# A nanobody against peptide-methionine (R)-S-oxide reductase

The starting design was a 116-residue nanobody that sat on its target mainly through its CDR3 loop. That target was peptide-methionine (R)-S-oxide reductase, an enzyme that repairs oxidized methionine in proteins. All structures and binding effects described here were inferred by computation, not observed in experiments.

Target sequence: METKDPWKDKLTAEQYDICRMKGTEPPFTGAYYNFKEKGVYRCLCCGAQLFSSETKFDSGTGWPSFWEPILDNVKTEKDTSYGMLRVEVLCKNCNAHLGHVFEDGPNPTGLRYCINSASLKFEK

Starting nanobody: QLQLVESGGGLVQAGGSMRLSCAASGTISKYIVGWHRQAPGKQRELVAKIYDGVTDYDDSVKGRFTISRDNTKNTVYLQMNSLKVEDTAVYYCAAVRYSVPIPMYWGQGTQVTVSS

Folding the sequences together gives this model.
Amino acid sequence: METKDPWKDKLTAEQYDICRMKGTEPPFTGAYYNFKEKGVYRCLCCGAQLFSSETKFDSGTGWPSFWEPILDNVKTEKDTSYGMLRVEVLCKNCNAHLGHVFEDGPNPTGLRYCINSASLKFEK
Amino acid sequence: QLQLVESGGGLVQAGGSMRLSCAASGTISKYIVGWHRQAPGKQRELVAKIYDGVTDYDDSVKGRFTISRDNTKNTVYLQMNSLKVEDTAVYYCAAVRYSVPIPMYWGQGTQVTVSS
């Protein structure tokens, strides 16, 4: 017997669907879309630092939004799965699906990292 | 593709009132529609949003600003009362589909200037 994905036993079915199977949480349902505490958002799967509360902003969209990640700790890939081209955001360390990035965000970057709360763990 | 056009901006004295309009090219009932503002040298910020009759406001404008929607005219309004000099900004209307993470639609903005 072989386990092909070590995360399957560590995550709830919902967390696995989002982080490992590229799901999207429904809008306005996650822990962080209206969360305003100062701190760091880590990858739920591997614990890497991904986003700072200092780059978090209210986009009005029902998902937590950031205008910049921490360092180079995320990476991007093309995504055509919705029937349009989007840019997927992944944890660079463990490839967890985080969400998507758009060019409609605020200064200084002009970017909006639209992220699933279920892919993140906040740390004060 | 949804197009948004803001109107109603201009010069107003502190303490005064102004109403902004955001006219949409199509049906907006399935969109979250928000007003954002950007003052010189500052980051653009959400001021108010409306979806399905539910409204939400930034703390800096609560009690002074009111967002409303007329679905028959595909228009969203921002009523701004008790205006302060710090409310001076370009005001943008933005819309996003409720159910899916996709790019937002943005208008070109309207300038609001509050003089002391």

Residues are numbered sequentially along each chain, not by an antibody scheme. In CDR3, Tyr98 lay against the target's Pro27 and Phe28, and Pro101 against its Thr24 and Trp63. The stretch from Val100 to Pro103 also covered target Tyr82, Met84 and Phe102, while the binder's Val96 and Met104 met target Thr61. The loop's backbone made hydrogen bonds to target Arg86, Arg112 and Asp104. Outside CDR3, Ile32 rested on target Phe28 and Thr61, Lys49 on target Gly60, and the framework's Gln43 and Arg44 on the target loop from Asp104 to Asn107.

Each variant was made from, and compared with, the parent sequence, meaning the best design up to that point.

## The middle of CDR3 and nearby CDR1

The first variant changed proline 101 to methionine and isoleucine 102 to serine, and predicted binding was far stronger. Met101 kept proline's contacts and also reached target Gly99, Phe102, Cys114 and Ile115. Ser102 gave up packing against target Tyr82 and Met84 but held the backbone bond to Arg112. A long, flexible side chain filling a largely nonpolar pocket is a plausible explanation, although the swaps were not tested separately. Both were carried forward.

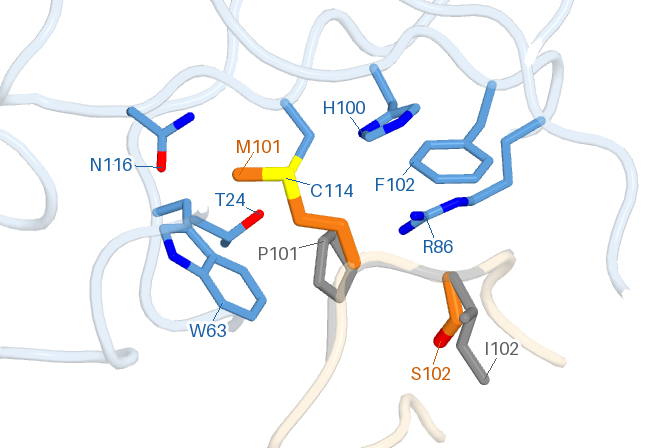
Proline 101 to methionine and isoleucine 102 to serine, with old side chains in gray, new ones in orange, and target residues including Trp63, Phe102 and Cys114 in blue. The close-ups each come from a single predicted structure, whose polar contacts are dashed; some don't hold up in repeat predictions, and the text doesn't count them.

Swapping isoleucine 32 to valine and serine 99 to glycine was predicted to improve binding. Val32 still leaned on target Phe28, and binder Gly99, like the serine, only grazed target Pro27 and Trp63. Met101 gained a contact with target Asn116, so the loop may have settled a little differently. This variant became the parent sequence.

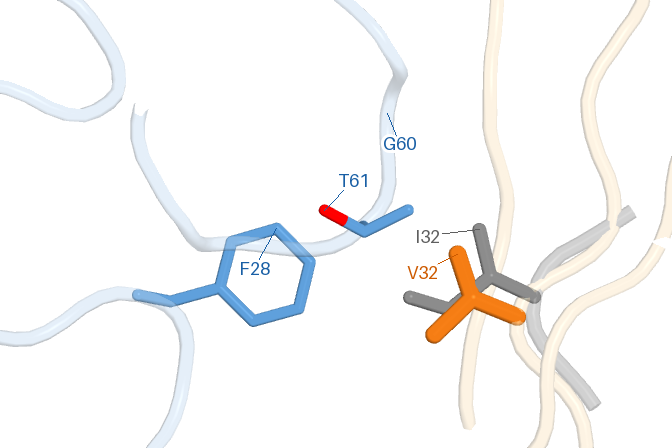
Isoleucine 32 to valine beside target Phe28, Gly60 and Thr61.

Next came glycine 99 to tyrosine with methionine 101 to tyrosine, a pair far inferior by the score. The nanobody could no longer be placed reliably on the target. A rigid ring may not fit where methionine had threaded between target Trp63 and Cys114, and another at position 99 could have crowded the loop.

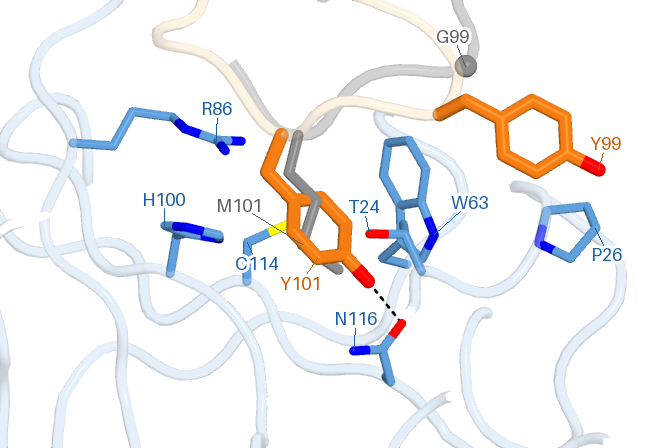
Glycine 99 and methionine 101, each to tyrosine, near target Thr24, Trp63 and Cys114.

Changing methionine 101 to proline and serine 102 to histidine made predicted binding much weaker. His102 made the same contacts as serine, whereas Pro101 lost target Gly99, Ile115 and Asn116. Both backbone hydrogen bonds survived, suggesting that they could not make up for a less completely filled pocket.

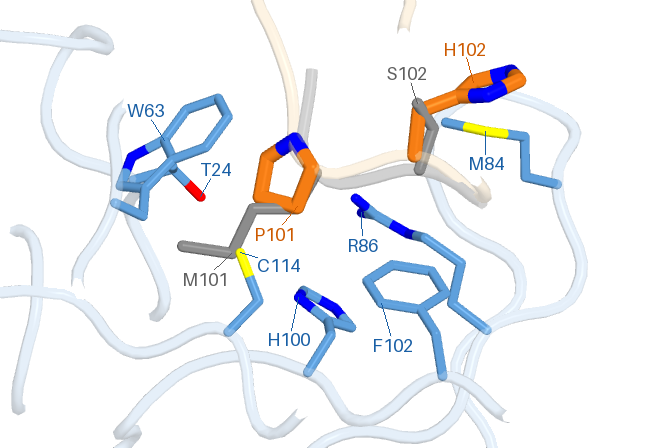
Methionine 101 to proline and serine 102 to histidine among target Trp63, Met84 and Phe102.

Valine 32 to glutamine, together with methionine 101 to glutamate, was predicted to be highly deleterious. No dependable bound arrangement emerged. Both swaps put polar groups where nonpolar ones had packed, and burying a charge beside target Trp63 and Phe102 would probably be costly.

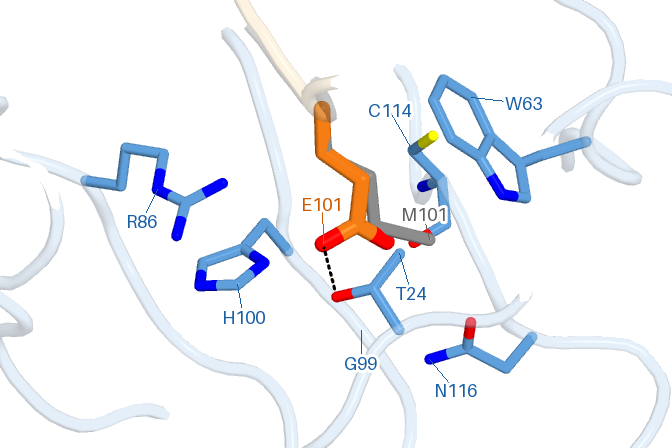
Methionine 101 to glutamate near target Trp63, Arg86 and Cys114.

## The flanks around target Phe28 and Thr61

A variant with valine 32 to lysine and tyrosine 98 to glutamate was predicted to impair binding severely, and its position on the target was uncertain. Both original residues had touched target Phe28, whose ring likely offered charged groups little compensation for leaving water.

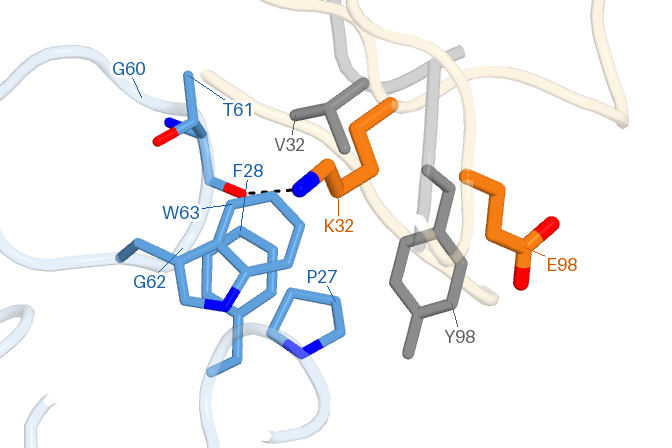
Valine 32 to lysine and tyrosine 98 to glutamate beside target Pro27 and Phe28.

With tyrosine 98 to arginine and serine 102 to aspartate, predicted binding was far weaker. Arg98 lost target Phe28 and only brushed Pro27, while Asp102 kept its backbone bond but left target Met84. The binder's Tyr51 picked up contact with Phe28, apparently too little to replace the lost packing.

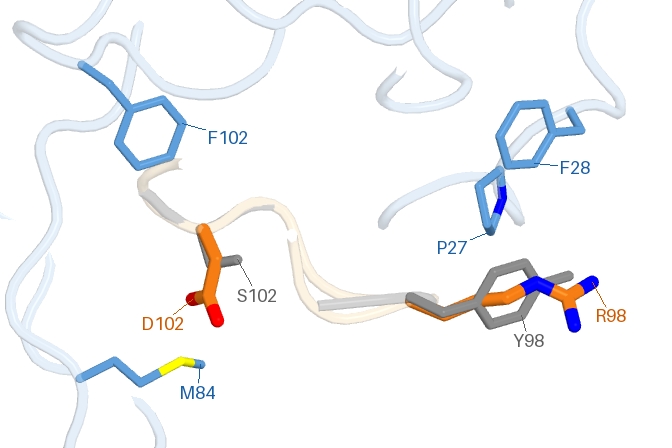
Tyrosine 98 to arginine and serine 102 to aspartate with target Pro27, Phe28 and Met84.

Serine 102 to isoleucine and methionine 104 to aspartate were predicted to diminish binding greatly, leaving no trustworthy model of the complex. Binder Met104 had lain across target Ser59, Thr61, Asp104 and Arg112. Aspartate would cover less of that surface and might be repelled by the target's own Asp104.

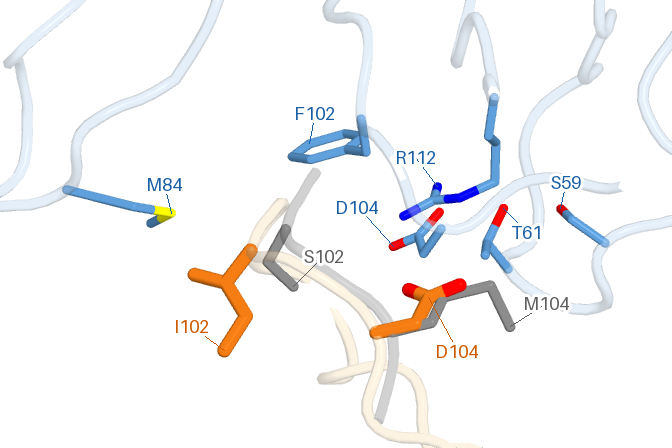
Serine 102 to isoleucine and methionine 104 to aspartate, overlaid on the parent's pose, near target Thr61, Met84 and Asp104.

The pairing of valine 96 to isoleucine with serine 102 to histidine was inferior by the score. Ile96 touched target Thr61 just as valine had, so its extra carbon found no new partner. His102 lost target Met84 and binder Met104 lost target Ser59, which together may explain the decline.

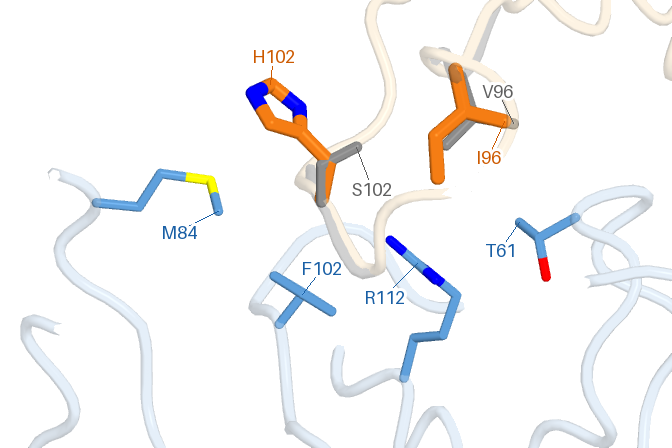
Valine 96 to isoleucine and serine 102 to histidine near target Thr61, Met84 and Arg112.

## CDR3 along target Trp63 and Met84

Swapping valine 100 to phenylalanine and methionine 101 to serine gave much weaker predicted binding and no clear placement. Serine was presumably too short and polar for methionine's pocket. Valine had only skimmed target Trp63, Met84 and Arg86, and the effect of a ring there could not be separated out.

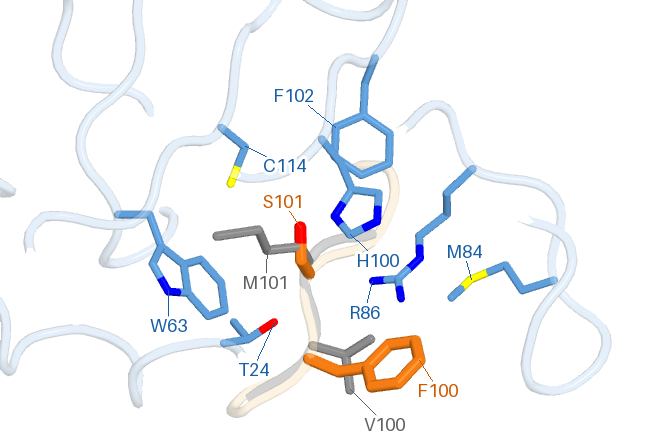
Valine 100 to phenylalanine and methionine 101 to serine among target Trp63, Met84 and Arg86.

Valine 100 to isoleucine with proline 103 to tryptophan was far inferior by the score. The complex was too uncertain to read contacts from. Pro103 had rested on target Phe102, and replacing it both added bulk and removed a backbone restraint that may have shaped the loop.

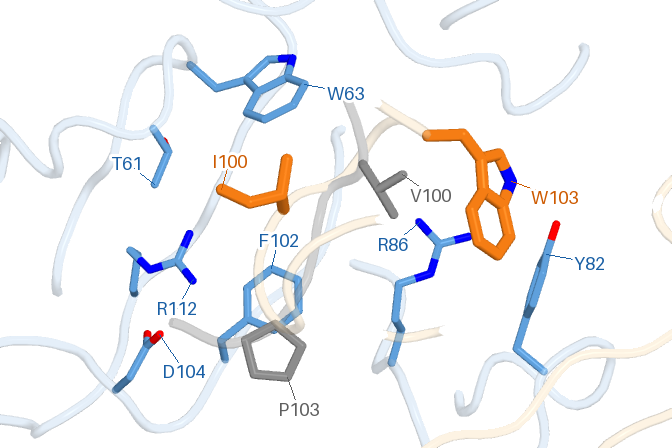
Valine 100 to isoleucine and proline 103 to tryptophan near target Trp63, Tyr82 and Phe102.

Changing valine 96 to tryptophan and tyrosine 98 to methionine was predicted to be strongly deleterious, and the nanobody found no convincing seat. Tryptophan may have been too large for the space by target Thr61, while methionine lacked the flat face that tyrosine had offered target Pro27 and Phe28.

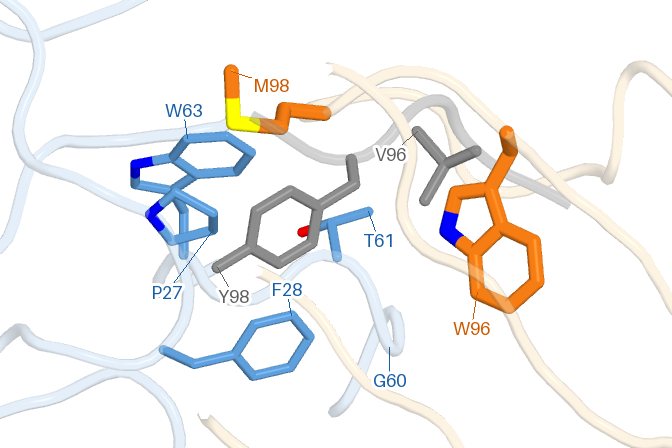
Valine 96 to tryptophan and tyrosine 98 to methionine beside target Pro27, Phe28 and Thr61.

Valine 33 to phenylalanine plus serine 102 to glycine was predicted to be about neutral. Neither residue at position 33 touched the target consistently. Gly102 lost target Met84 but kept the bond to Arg112, which needs no side chain. Binder Val100 took up contact with Met84, while Met101 lost target Phe102. These shifts may have roughly cancelled, and the parent sequence was retained.

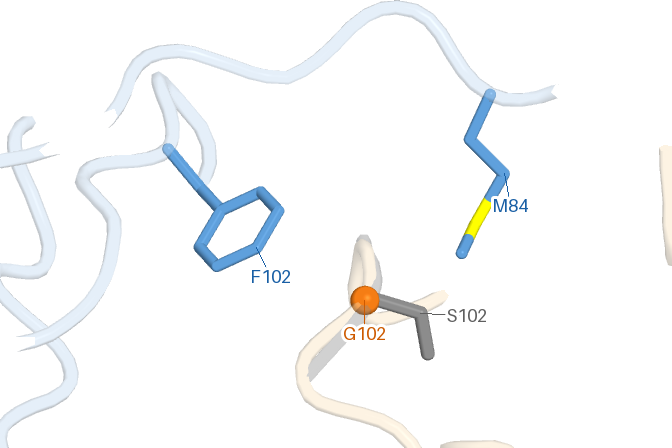
Serine 102 to glycine beside target Met84 and Phe102.

Predicted binding was far weaker after valine 100 to proline and methionine 101 to proline. Pro100 gained packing against target Tyr82 and Met84, but Pro101 again fell short of target Gly99, Ile115 and Asn116. The new contacts apparently could not offset an emptier pocket, a stiffer loop, or both.

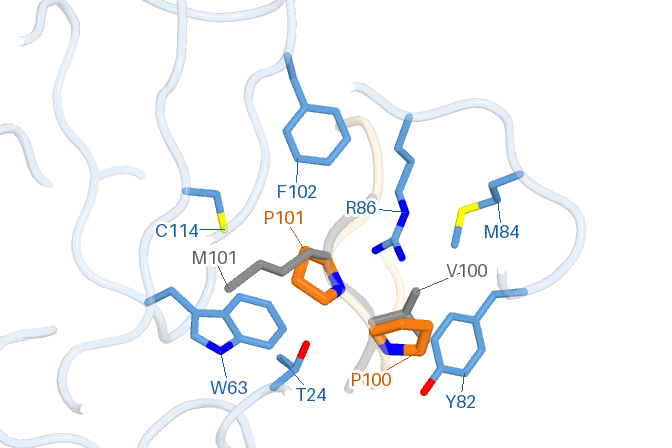
Valine 100 and methionine 101, each to proline, among target Trp63, Tyr82 and Met84.

Glycine 99 to aspartate and serine 102 to threonine were predicted to impair binding sharply. The contacts did little to explain this: Thr102 kept serine's partners, and Asp99 lost only a faint touch on target Pro27 and Trp63. The loop may have been sensitive to added charge, added branching or the loss of glycine's flexibility.

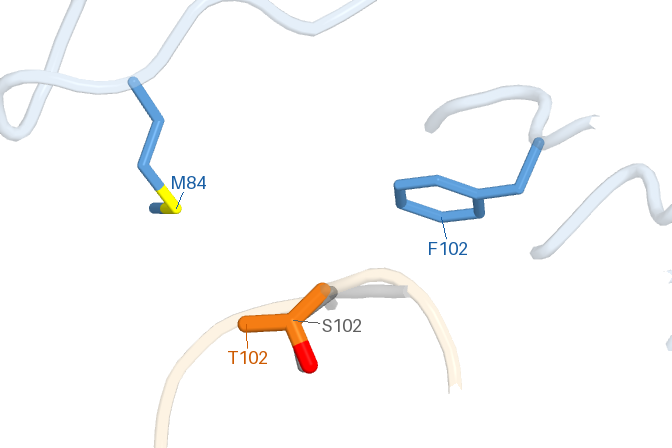
Serine 102 to threonine beside target Met84 and Phe102.

## Either side of the CDR3 tip

Tyrosine 98 to phenylalanine with serine 102 to glycine left predicted binding essentially unchanged. Phe98 held on to target Pro27 and Phe28, suggesting that the ring mattered more than the hydroxyl. Gly102 again kept its backbone bond without touching target Met84, and Met101 lost target Phe102. Neither swap was carried forward.

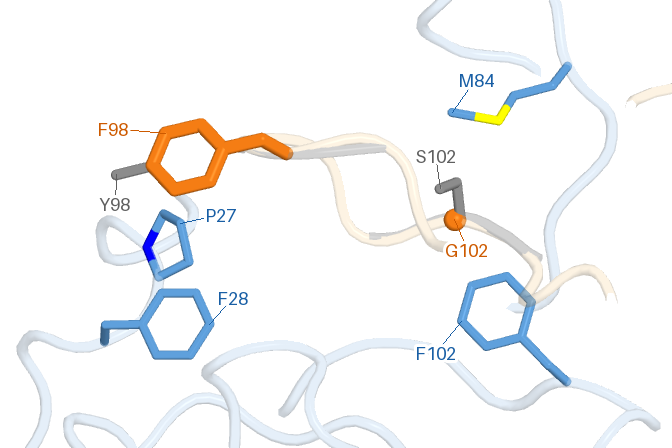
Tyrosine 98 to phenylalanine and serine 102 to glycine with target Pro27, Phe28 and Met84.

Swapping proline 103 to alanine and methionine 104 to valine was predicted to diminish binding. Ala103 scarcely reached target Phe102. Val104 kept its packing and backbone bond with target Asp104 but lost Ser59, Thr61 and Arg112. The smaller side chains probably covered too little surface, even though binder Val100 gained target Met84.

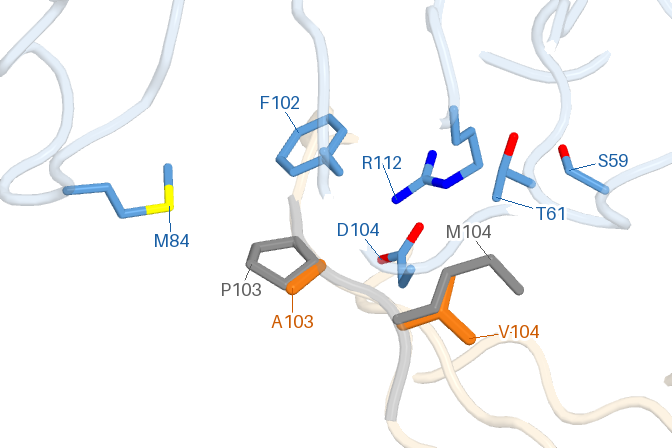
Proline 103 to alanine and methionine 104 to valine near target Thr61, Phe102 and Asp104.

The variant with valine 100 to alanine and proline 103 to tryptophan was greatly inferior by the score. Ala100 stayed at the fringe of the interface, Trp103 still met target Phe102, and binder Met104 lost target Ser59. Such modest changes did not account for the drop, although proline's hold on loop shape may have mattered.

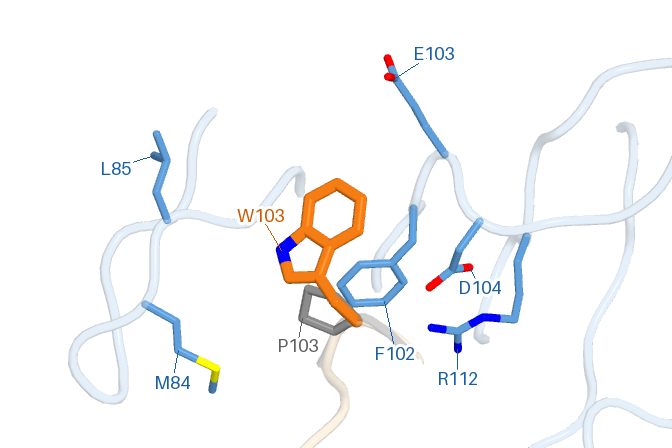
Proline 103 to tryptophan near target Met84, Phe102 and Asp104.

Tyrosine 98 to methionine with methionine 104 to tyrosine was predicted to be very deleterious, and the binding geometry was left unresolved. The pair took a ring away from target Phe28 and put one where a flexible chain had fitted by target Thr61 and Arg112. Either could have spoiled the fit.

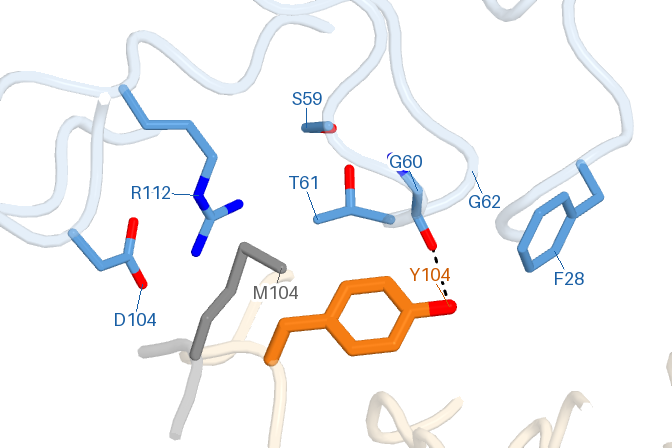
Methionine 104 to tyrosine among target Ser59, Thr61, Asp104 and Arg112.

## The whole interface

The best design was the second variant, which combined isoleucine 32 to valine, serine 99 to glycine, proline 101 to methionine and isoleucine 102 to serine. Its predicted binding was far stronger than that of the starting design, and its interface was modelled with confidence.

Final nanobody: QLQLVESGGGLVQAGGSMRLSCAASGTISKYVVGWHRQAPGKQRELVAKIYDGVTDYDDSVKGRFTISRDNTKNTVYLQMNSLKVEDTAVYYCAAVRYGVMSPMYWGQGTQVTVSS

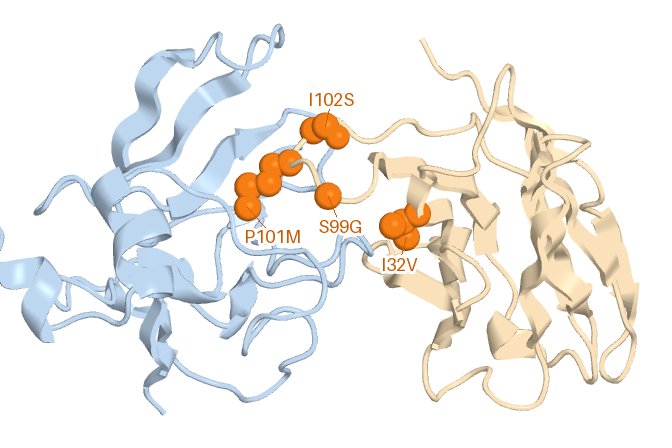
The final complex, with the target in pale blue, the binder in pale orange and the side chains that differ from the start as orange spheres.

Because the swaps came in pairs, the preferences of single positions remain inferences. The predictions favored a long, flexible, nonpolar side chain at binder position 101, where methionine reached into the pocket lined by target Trp63, Phe102, Cys114 and Ile115. Around it they favored an aromatic ring at 98 against target Pro27 and Phe28, proline at 103, methionine at 104, compact nonpolar residues at 32 and 96, and glycine at 99. Serine or glycine sufficed at 102, which formed part of the CDR3 backbone that bonded to target Arg86, Arg112 and Asp104. The predictions argued against charges on the nonpolar patches, shorter side chains at 101 or 104, and bulky rings at 96, 99, 101, 103 or 104.